Side chains at the interface of a minibinder and a bacterial monooxygenase

The target is an antibiotic biosynthesis monooxygenase from Pseudomonadota, possibly one domain of a longer protein. Its site combines helices, strands and a loop, and the binder is a helical miniprotein of 64 residues. Every structure and outcome here comes from computation, and none has been measured.

Target sequence: MTIGVVAKLKIKAGHEKEFETVFGELQAAVRANEPGTKQYDLFRSKTDPQTYVVMEQYADAAALDAHRKMPHMAATGPKLMPLLDGAPVIEASDKIS

Starting binder: MSAEEFYLMIKRAAEEALKEAKKLGLTSKEALYEYGEKAYREFRKKHGEDAADWFMYIYLDLMI

Co-folded model of the target and the binder:
Amino acid sequence: MTIGVVAKLKIKAGHEKEFETVFGELQAAVRANEPGTKQYDLFRSKTDPQTYVVMEQYADAAALDAHRKMPHMAATGPKLMPLLDGAPVIEASDKIS
Amino acid sequence: MSAEEFYLMIKRAAEEALKEAKKLGLTSKEALYEYGEKAYREFRKKHGEDAADWFMYIYLDLMI
């Protein structure tokens, strides 16, 4: 069953462009190396320019587990970590239709 | 410690926290979230806000 994930992240003021650049690198690696990751897209809040939403879809639980283990996740995490402004909010959902 | 090694330490800490919560019999998303918030506050004391925010991100991701 396809799994949808929405992650809401607040980025430190003034670091928005750096975050977008690093995320773009991660996104490219995900799209090139993760056939089980069906969506991995970045959206910026229309009301708070420091807030972003990542919209993700995984073919199944195994695809989600595989995503977590990819070398590009470990390579990119250290670049993203200092850019966060507070704990993120994450919601997972089963795809119904 | 390199940035990558520090990141992996945070990831392992988040994995262990969730494993511990489940070992304690916490199964609802609410209970796992509350456990994670407590662990976040302790992690923040030891490692600072940036590391703790990332800890919580990984913990919440793993709860999926």
């Amino acid at each position: 069953m396809t799994i949808g994930v929405v992650a809401k992240l607040k980025i430190k003021a003034g670091h928005e462009k750096e975050f977008e650049t690093v995320f773009g690198e991660l996104q490219a690696a995900v799209r090139a190396n993760e056939p089980g990751t069906k969506q991995y897209d970045l959206f910026r809040s229309k009301t708070d320019p420091q807030t972003y939403v990542v919209m993700e879809q995984y073919a199944d639980a195994a695809a989600l587990d595989a995503h977590r283990k990819m070398p590009h996740m470990a390579a990119t995490g250290p670049k993203l970590m200092p850019l966060l402004d507070g704990a993120p909010v994450i919601e997972a959902s089963d795809k119904i239709s | 410690m390199s940035a990558e090694e520090f990141y992996l330490m945070i990831k392992r800490a988040a994995e262990e926290a969730l494993k511990e919560a489940k070992k304690l019999g916490l199964t609802s998303k609410e209970a796992l979230y509350e456990y994670g918030e407590k662990a976040y506050r302790e992690f923040r004391k030891k490692h600072g806000e940036d590391a703790a925010d990332w800890f919580m991100y990984i913990y919440l991701d793993l709860m999926i």

In the starting model, the binder's first helix lies against the target's helical stretch from A74 to M81. Its third helix runs past the target's loop at L84 to P88, strand residue I90 and helical R68. Each round makes replacements in the current lead, the best design so far, and is judged against it.

Round 1. What comes of Y to F at position 57, in the binder's third helix?

Result: The replacement is predicted to be harmless, with no gain, and the lead stands. The tyrosine rests on the target's P88 and I90. Phenylalanine keeps the ring without the hydroxyl, but this variant cannot be placed reliably, so its contacts are unknown.

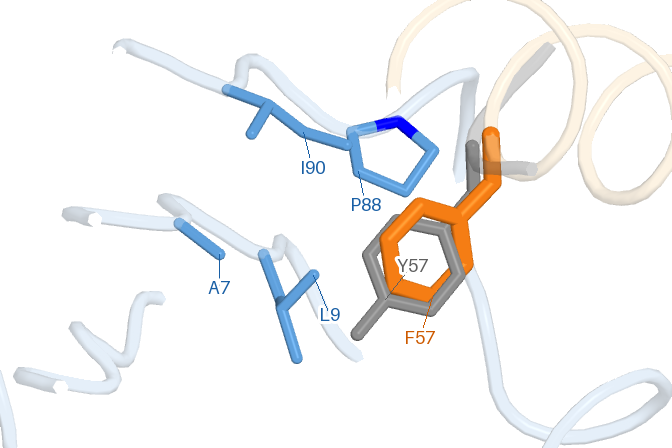
Y to F at binder position 57 beside target A7, L9, P88 and I90, with the old side chain gray, the new one orange and target residues blue. Dashes in these pictures mark polar contacts in a single prediction; a bond that most other predictions lack is treated as absent in the text.

Round 2. How does A to D at position 3, near the start of the first helix, fare?

Result: It scores about level with the current lead and is not kept. Alanine and aspartate both lie against the target's P78, and the added charge finds no partner on the target.

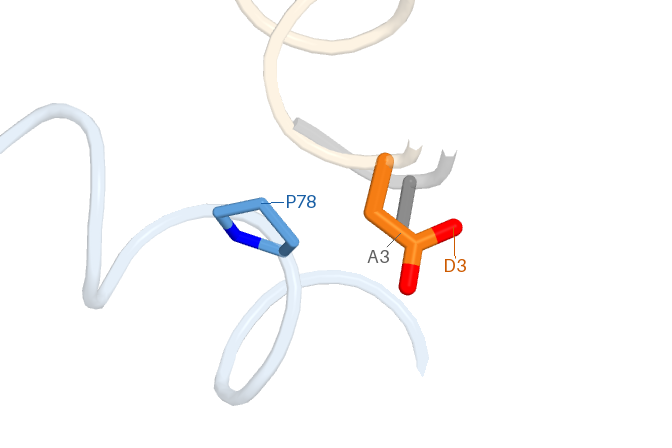
A to D at binder position 3, with target P78.

Round 3. What happens with Y to L at position 7 together with W to S at position 54?

Result: The pair scores below the current lead. Binder Y7 covers the target's A74, G77 and P78, while binder W54 covers its G77, L80, M81 and L84. The variant has no dependable pose. Losing broad rings from this nonpolar surface probably costs packing, though neither replacement can be blamed separately.

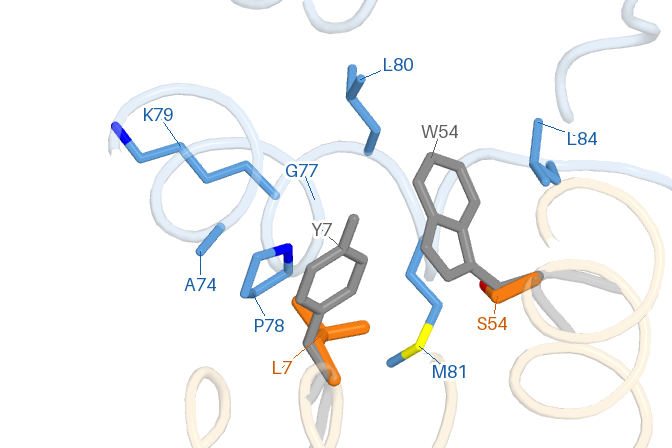
Y to L at binder position 7 and W to S at 54, overlaid on the earlier pose, with target A74, G77 to M81, and L84.

Round 4. What about L to F at position 8 with L to K at position 60?

Result: This design scores far above the starting one and becomes the current lead. Leucine 8 only grazes the target's A74, whereas phenylalanine settles on A74 and P78. Lysine 60 keeps little of the leucine's contact with target I90.

The binder also shifts. Its E4 meets target P78, its Y7 gives up A74 and gains M81, and its W54 reaches G86. Binder D50 loses a salt bridge to target K12, and binder D53 leaves target L84. The new ring is a plausible source of the gain, but this round cannot divide the credit.

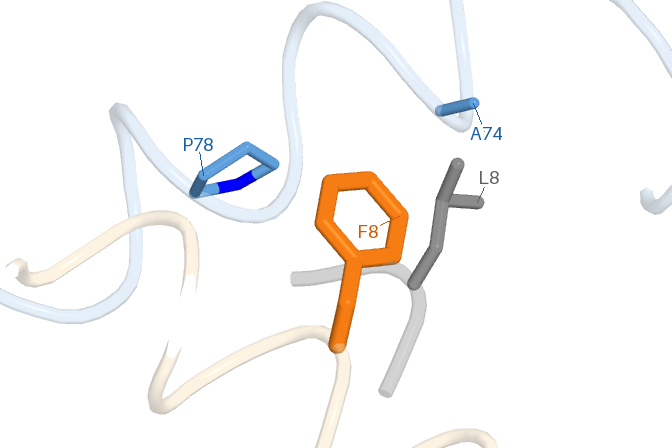
L to F at binder position 8, with target A74 and P78.

Round 5. How do A to L at position 3 and L to S at position 62 perform together?

Result: They are predicted to be harmful and are dropped. Leucine 3 reaches the target's P82, where alanine only brushed P78. Serine 62, like the leucine before it, scarcely meets target R68. These contacts do not explain the decline.

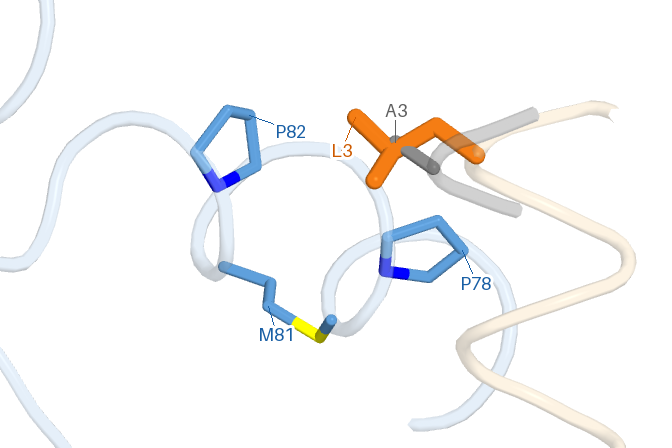
A to L at binder position 3, with target P78, M81 and P82.

Round 6. What follows from D to R at position 61, late in the third helix?

Result: The charge reversal scores below the current lead. Aspartate forms a salt bridge with the target's R68. Arginine instead pairs with target E56 and hydrogen bonds to Y58, keeping the backbone hydrogen bond to R68 and the contact with I90.

The pose moves, restoring some starting contacts but taking binder E4 and F8 off target P78 and binder Y7 off M81. The new polar bonds may not repay that lost packing.

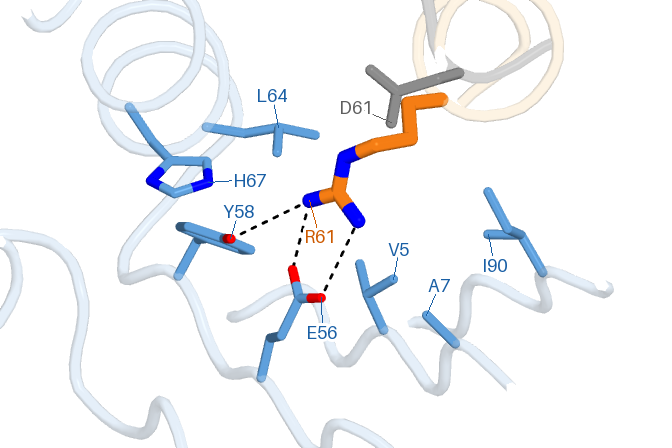
D to R at binder position 61, with target residues including E56, Y58 and I90.

Round 7. What does A to D at position 3 do in the present design?

Result: This time it is predicted to be helpful, and D3 joins the current lead. Alanine hardly reaches the target's P78, while aspartate lies against P82. An acidic residue can also stabilize the start of a helix, though that applied in round 2 as well. The difference may lie in the pose adopted in round 4, so a neutral replacement can be worth revisiting.

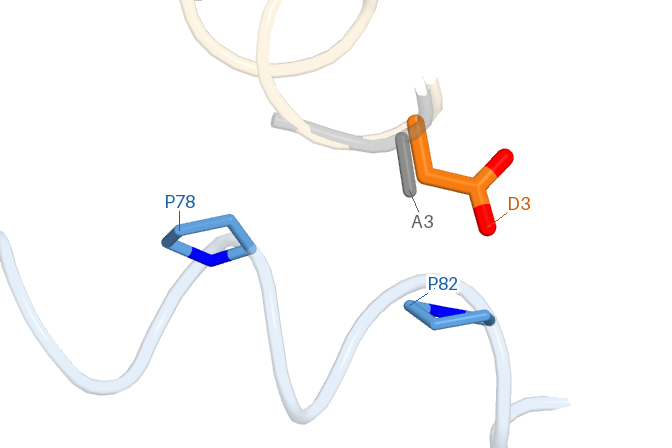
A to D at binder position 3, with target P78 and P82.

Round 8. Where do D to S at position 50 and D to P at position 61 leave the design?

Result: It scores below the current lead. Neither residue at position 50 has a lasting target contact. Proline 61 touches the target's I90 and retains the backbone hydrogen bond to R68, but loses the salt bridge. Binder I64 also leaves target A92. Proline may distort the end of the helix, although the serine could contribute to the loss.

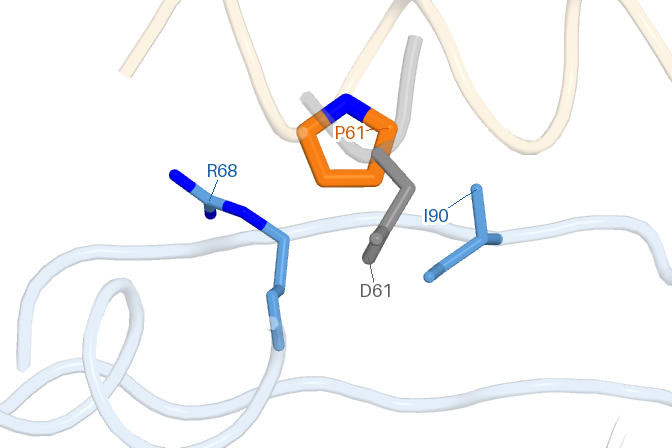
D to P at binder position 61, with target R68 and I90.

Round 9. What is the effect of Y to Q at position 57 with L to F at position 62?

Result: The variant scores far below the current lead. Its placement is too uncertain to assign contacts. Glutamine removes the ring that lay on the target's P88 and I90, while phenylalanine adds bulk where leucine just skimmed target R68. Either or both could be responsible.

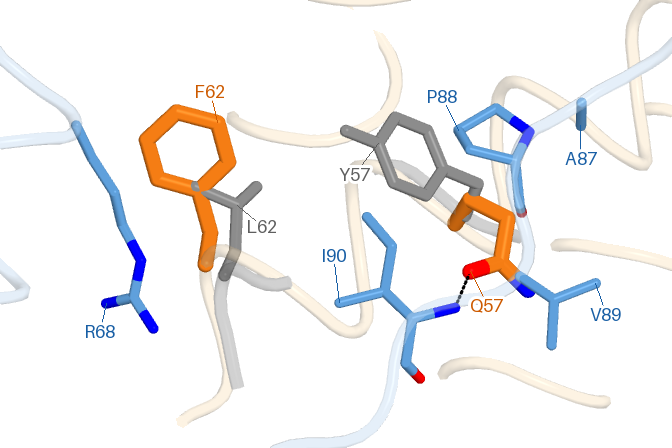
Y to Q at binder position 57 and L to F at 62, with target R68 and A87 to I90.

Round 10. How does the design respond to D to F at position 61?

Result: It scores above the current lead and takes its place. The salt bridge to the target's R68 goes, the backbone hydrogen bond stays, and the ring nestles against target H67, R68 and I90. Histidine and arginine offer flat or greasy surfaces as well as polar groups, and covering these seems to be worth more than the ion pair.

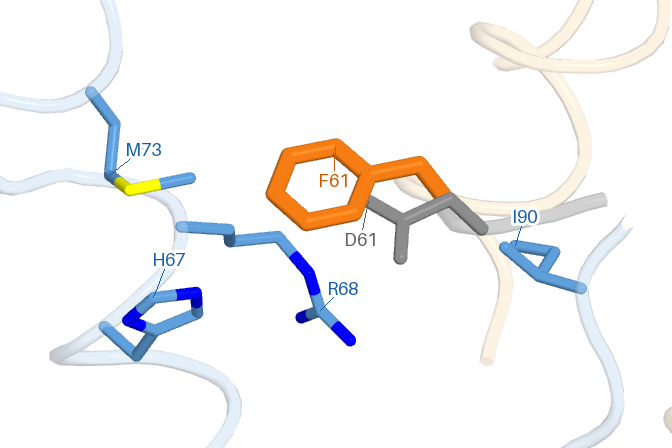
D to F at binder position 61, with target H67, R68, M73 and I90.

Round 11. What about L to V at position 62?

Result: Valine is predicted to be harmful, so leucine stays. Both make only glancing contact with the target's R68, leaving no clear explanation at the interface. Valine branches close to the backbone and generally suits a helix less well, which may matter here.

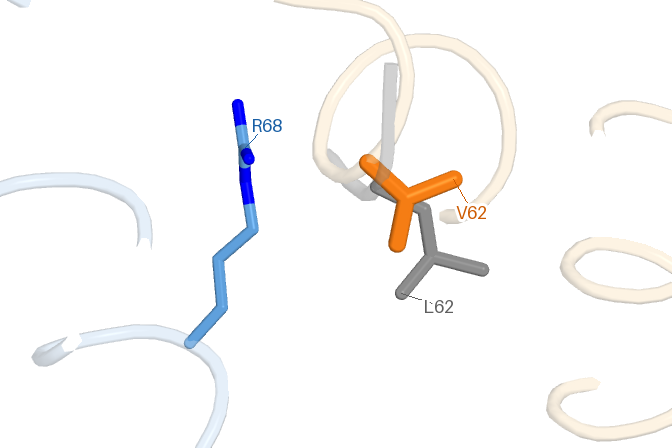
L to V at binder position 62, with target R68.

Round 12. What comes of E to W at position 4 alongside Y to F at position 7?

Result: Together they score below the current lead and are set aside. Tryptophan keeps the glutamate's contact with the target's P78 and adds K79. Phenylalanine covers target G77, P78 and M81 just as tyrosine does. No contact is lost, so the cause is unclear.

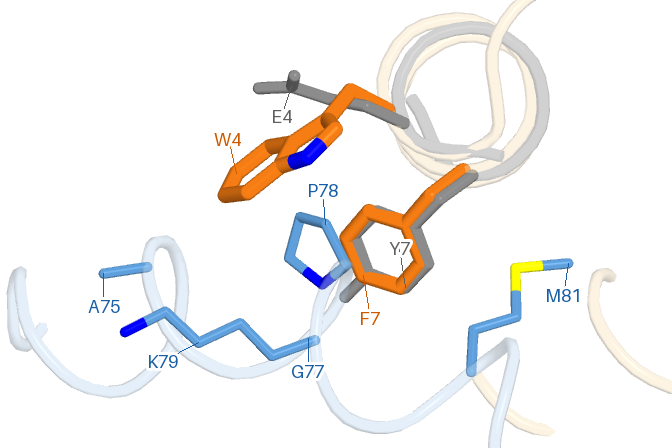
E to W at binder position 4 and Y to F at 7, with target A75, G77, P78, K79 and M81.

Round 13. How does L to H at position 62 compare?

Result: Histidine scores below the current lead. It lies more fully against the target's R68 than leucine does, so more contact is not enough. Every variant that replaces this leucine has fallen behind, perhaps because it supports the binder's own helix or core.

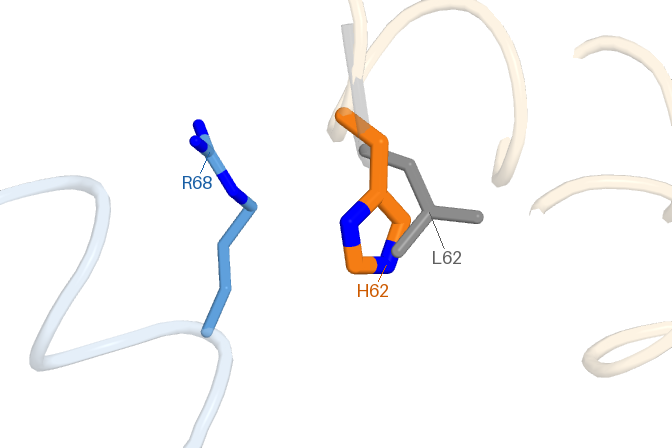
L to H at binder position 62, with target R68.

Round 14. What happens with F to L at position 8, the starting residue?

Result: The reversal is predicted to be harmful, and F8 stays. Phenylalanine rests on the target's P78, whereas leucine holds no consistent target contact. This isolates one replacement from round 4 and supports a role for the ring, as aromatic faces often stack well on proline. The value of binder K60 remains unknown.

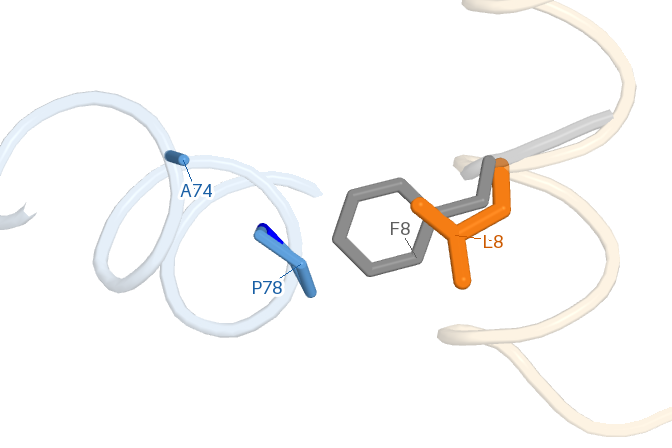
F to L at binder position 8, with target A74 and P78.

Round 15. What do E to K at position 4 and F to L at position 6 bring?

Result: The pair is predicted to be helpful, and both enter the current lead. Lysine lies on the target's P78 as glutamate did, and leucine takes over the contact with target M81. With the partners unchanged, the contacts do not account for the gain, and neither replacement can claim it alone.

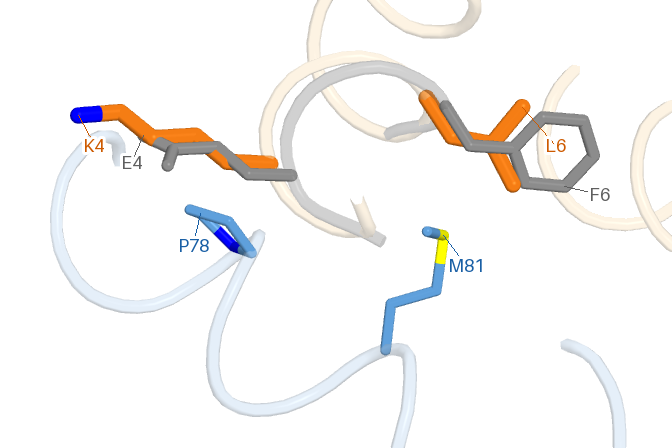
E to K at binder position 4 and F to L at 6, with target P78 and M81.

Round 16. How do Y to F at position 57 and F to R at position 61 fare?

Result: The combination scores below the current lead and is not kept. Phenylalanine 57 preserves the contacts with the target's P88 and I90. Arginine 61 pairs with target E56 and keeps I90 and the backbone bond to R68, but gives up the ring's packing on L64, H67 and R68. Rounds 1 and 6 make arginine the likelier cause, though this round does not isolate it.

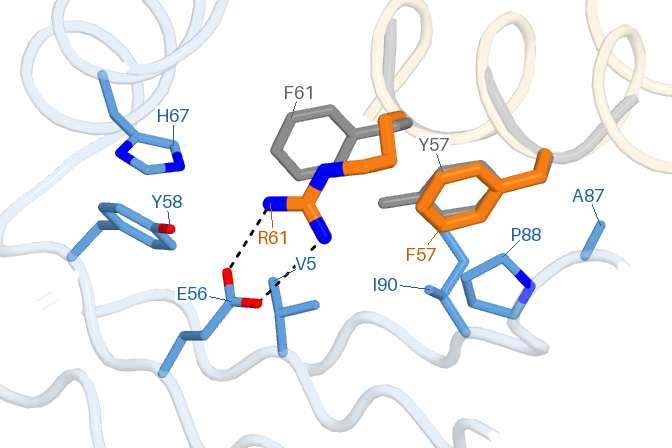
Y to F at binder position 57 and F to R at 61, with target residues including E56, H67, P88 and I90.

The best design overall comes from round 15 and carries D3, K4, L6, F8, K60 and F61. It scores far above the start, and its interface is predicted with confidence.

Final binder: MSDKELYFMIKRAAEEALKEAKKLGLTSKEALYEYGEKAYREFRKKHGEDAADWFMYIYKFLMI

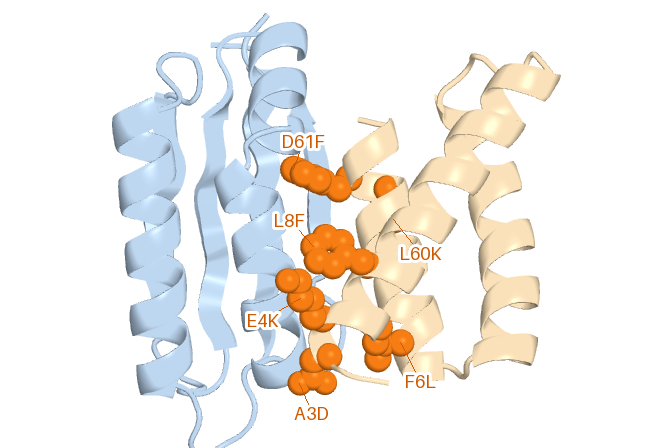
The final complex, with the target pale blue, the binder pale orange and side chains that differ from the start as orange spheres.

What, then, does this target want? The predictions favor aromatic and nonpolar packing across the site. On the binder's first helix, Y7 and F8 cover the target's A74, G77, P78 and M81, with leucine at position 6 also on M81 and aspartate at position 3 against P82. On the third helix, W54 spans target M81 and the following loop, a ring at position 57 covers P88 and I90, and F61 fits against L64, H67, R68 and I90. The evidence is most direct for F8, F61 and, in the later pose, D3. Binder K4, L6 and K60 arrived only in pairs, and the rings at 7, 54 and 57 were removed only alongside other replacements.

The predictions argue against stripping out those rings, replacing binder L62, or putting arginine at position 61, with proline there also suspect. On this surface, an extra contact or a new salt bridge does not by itself mean better predicted binding.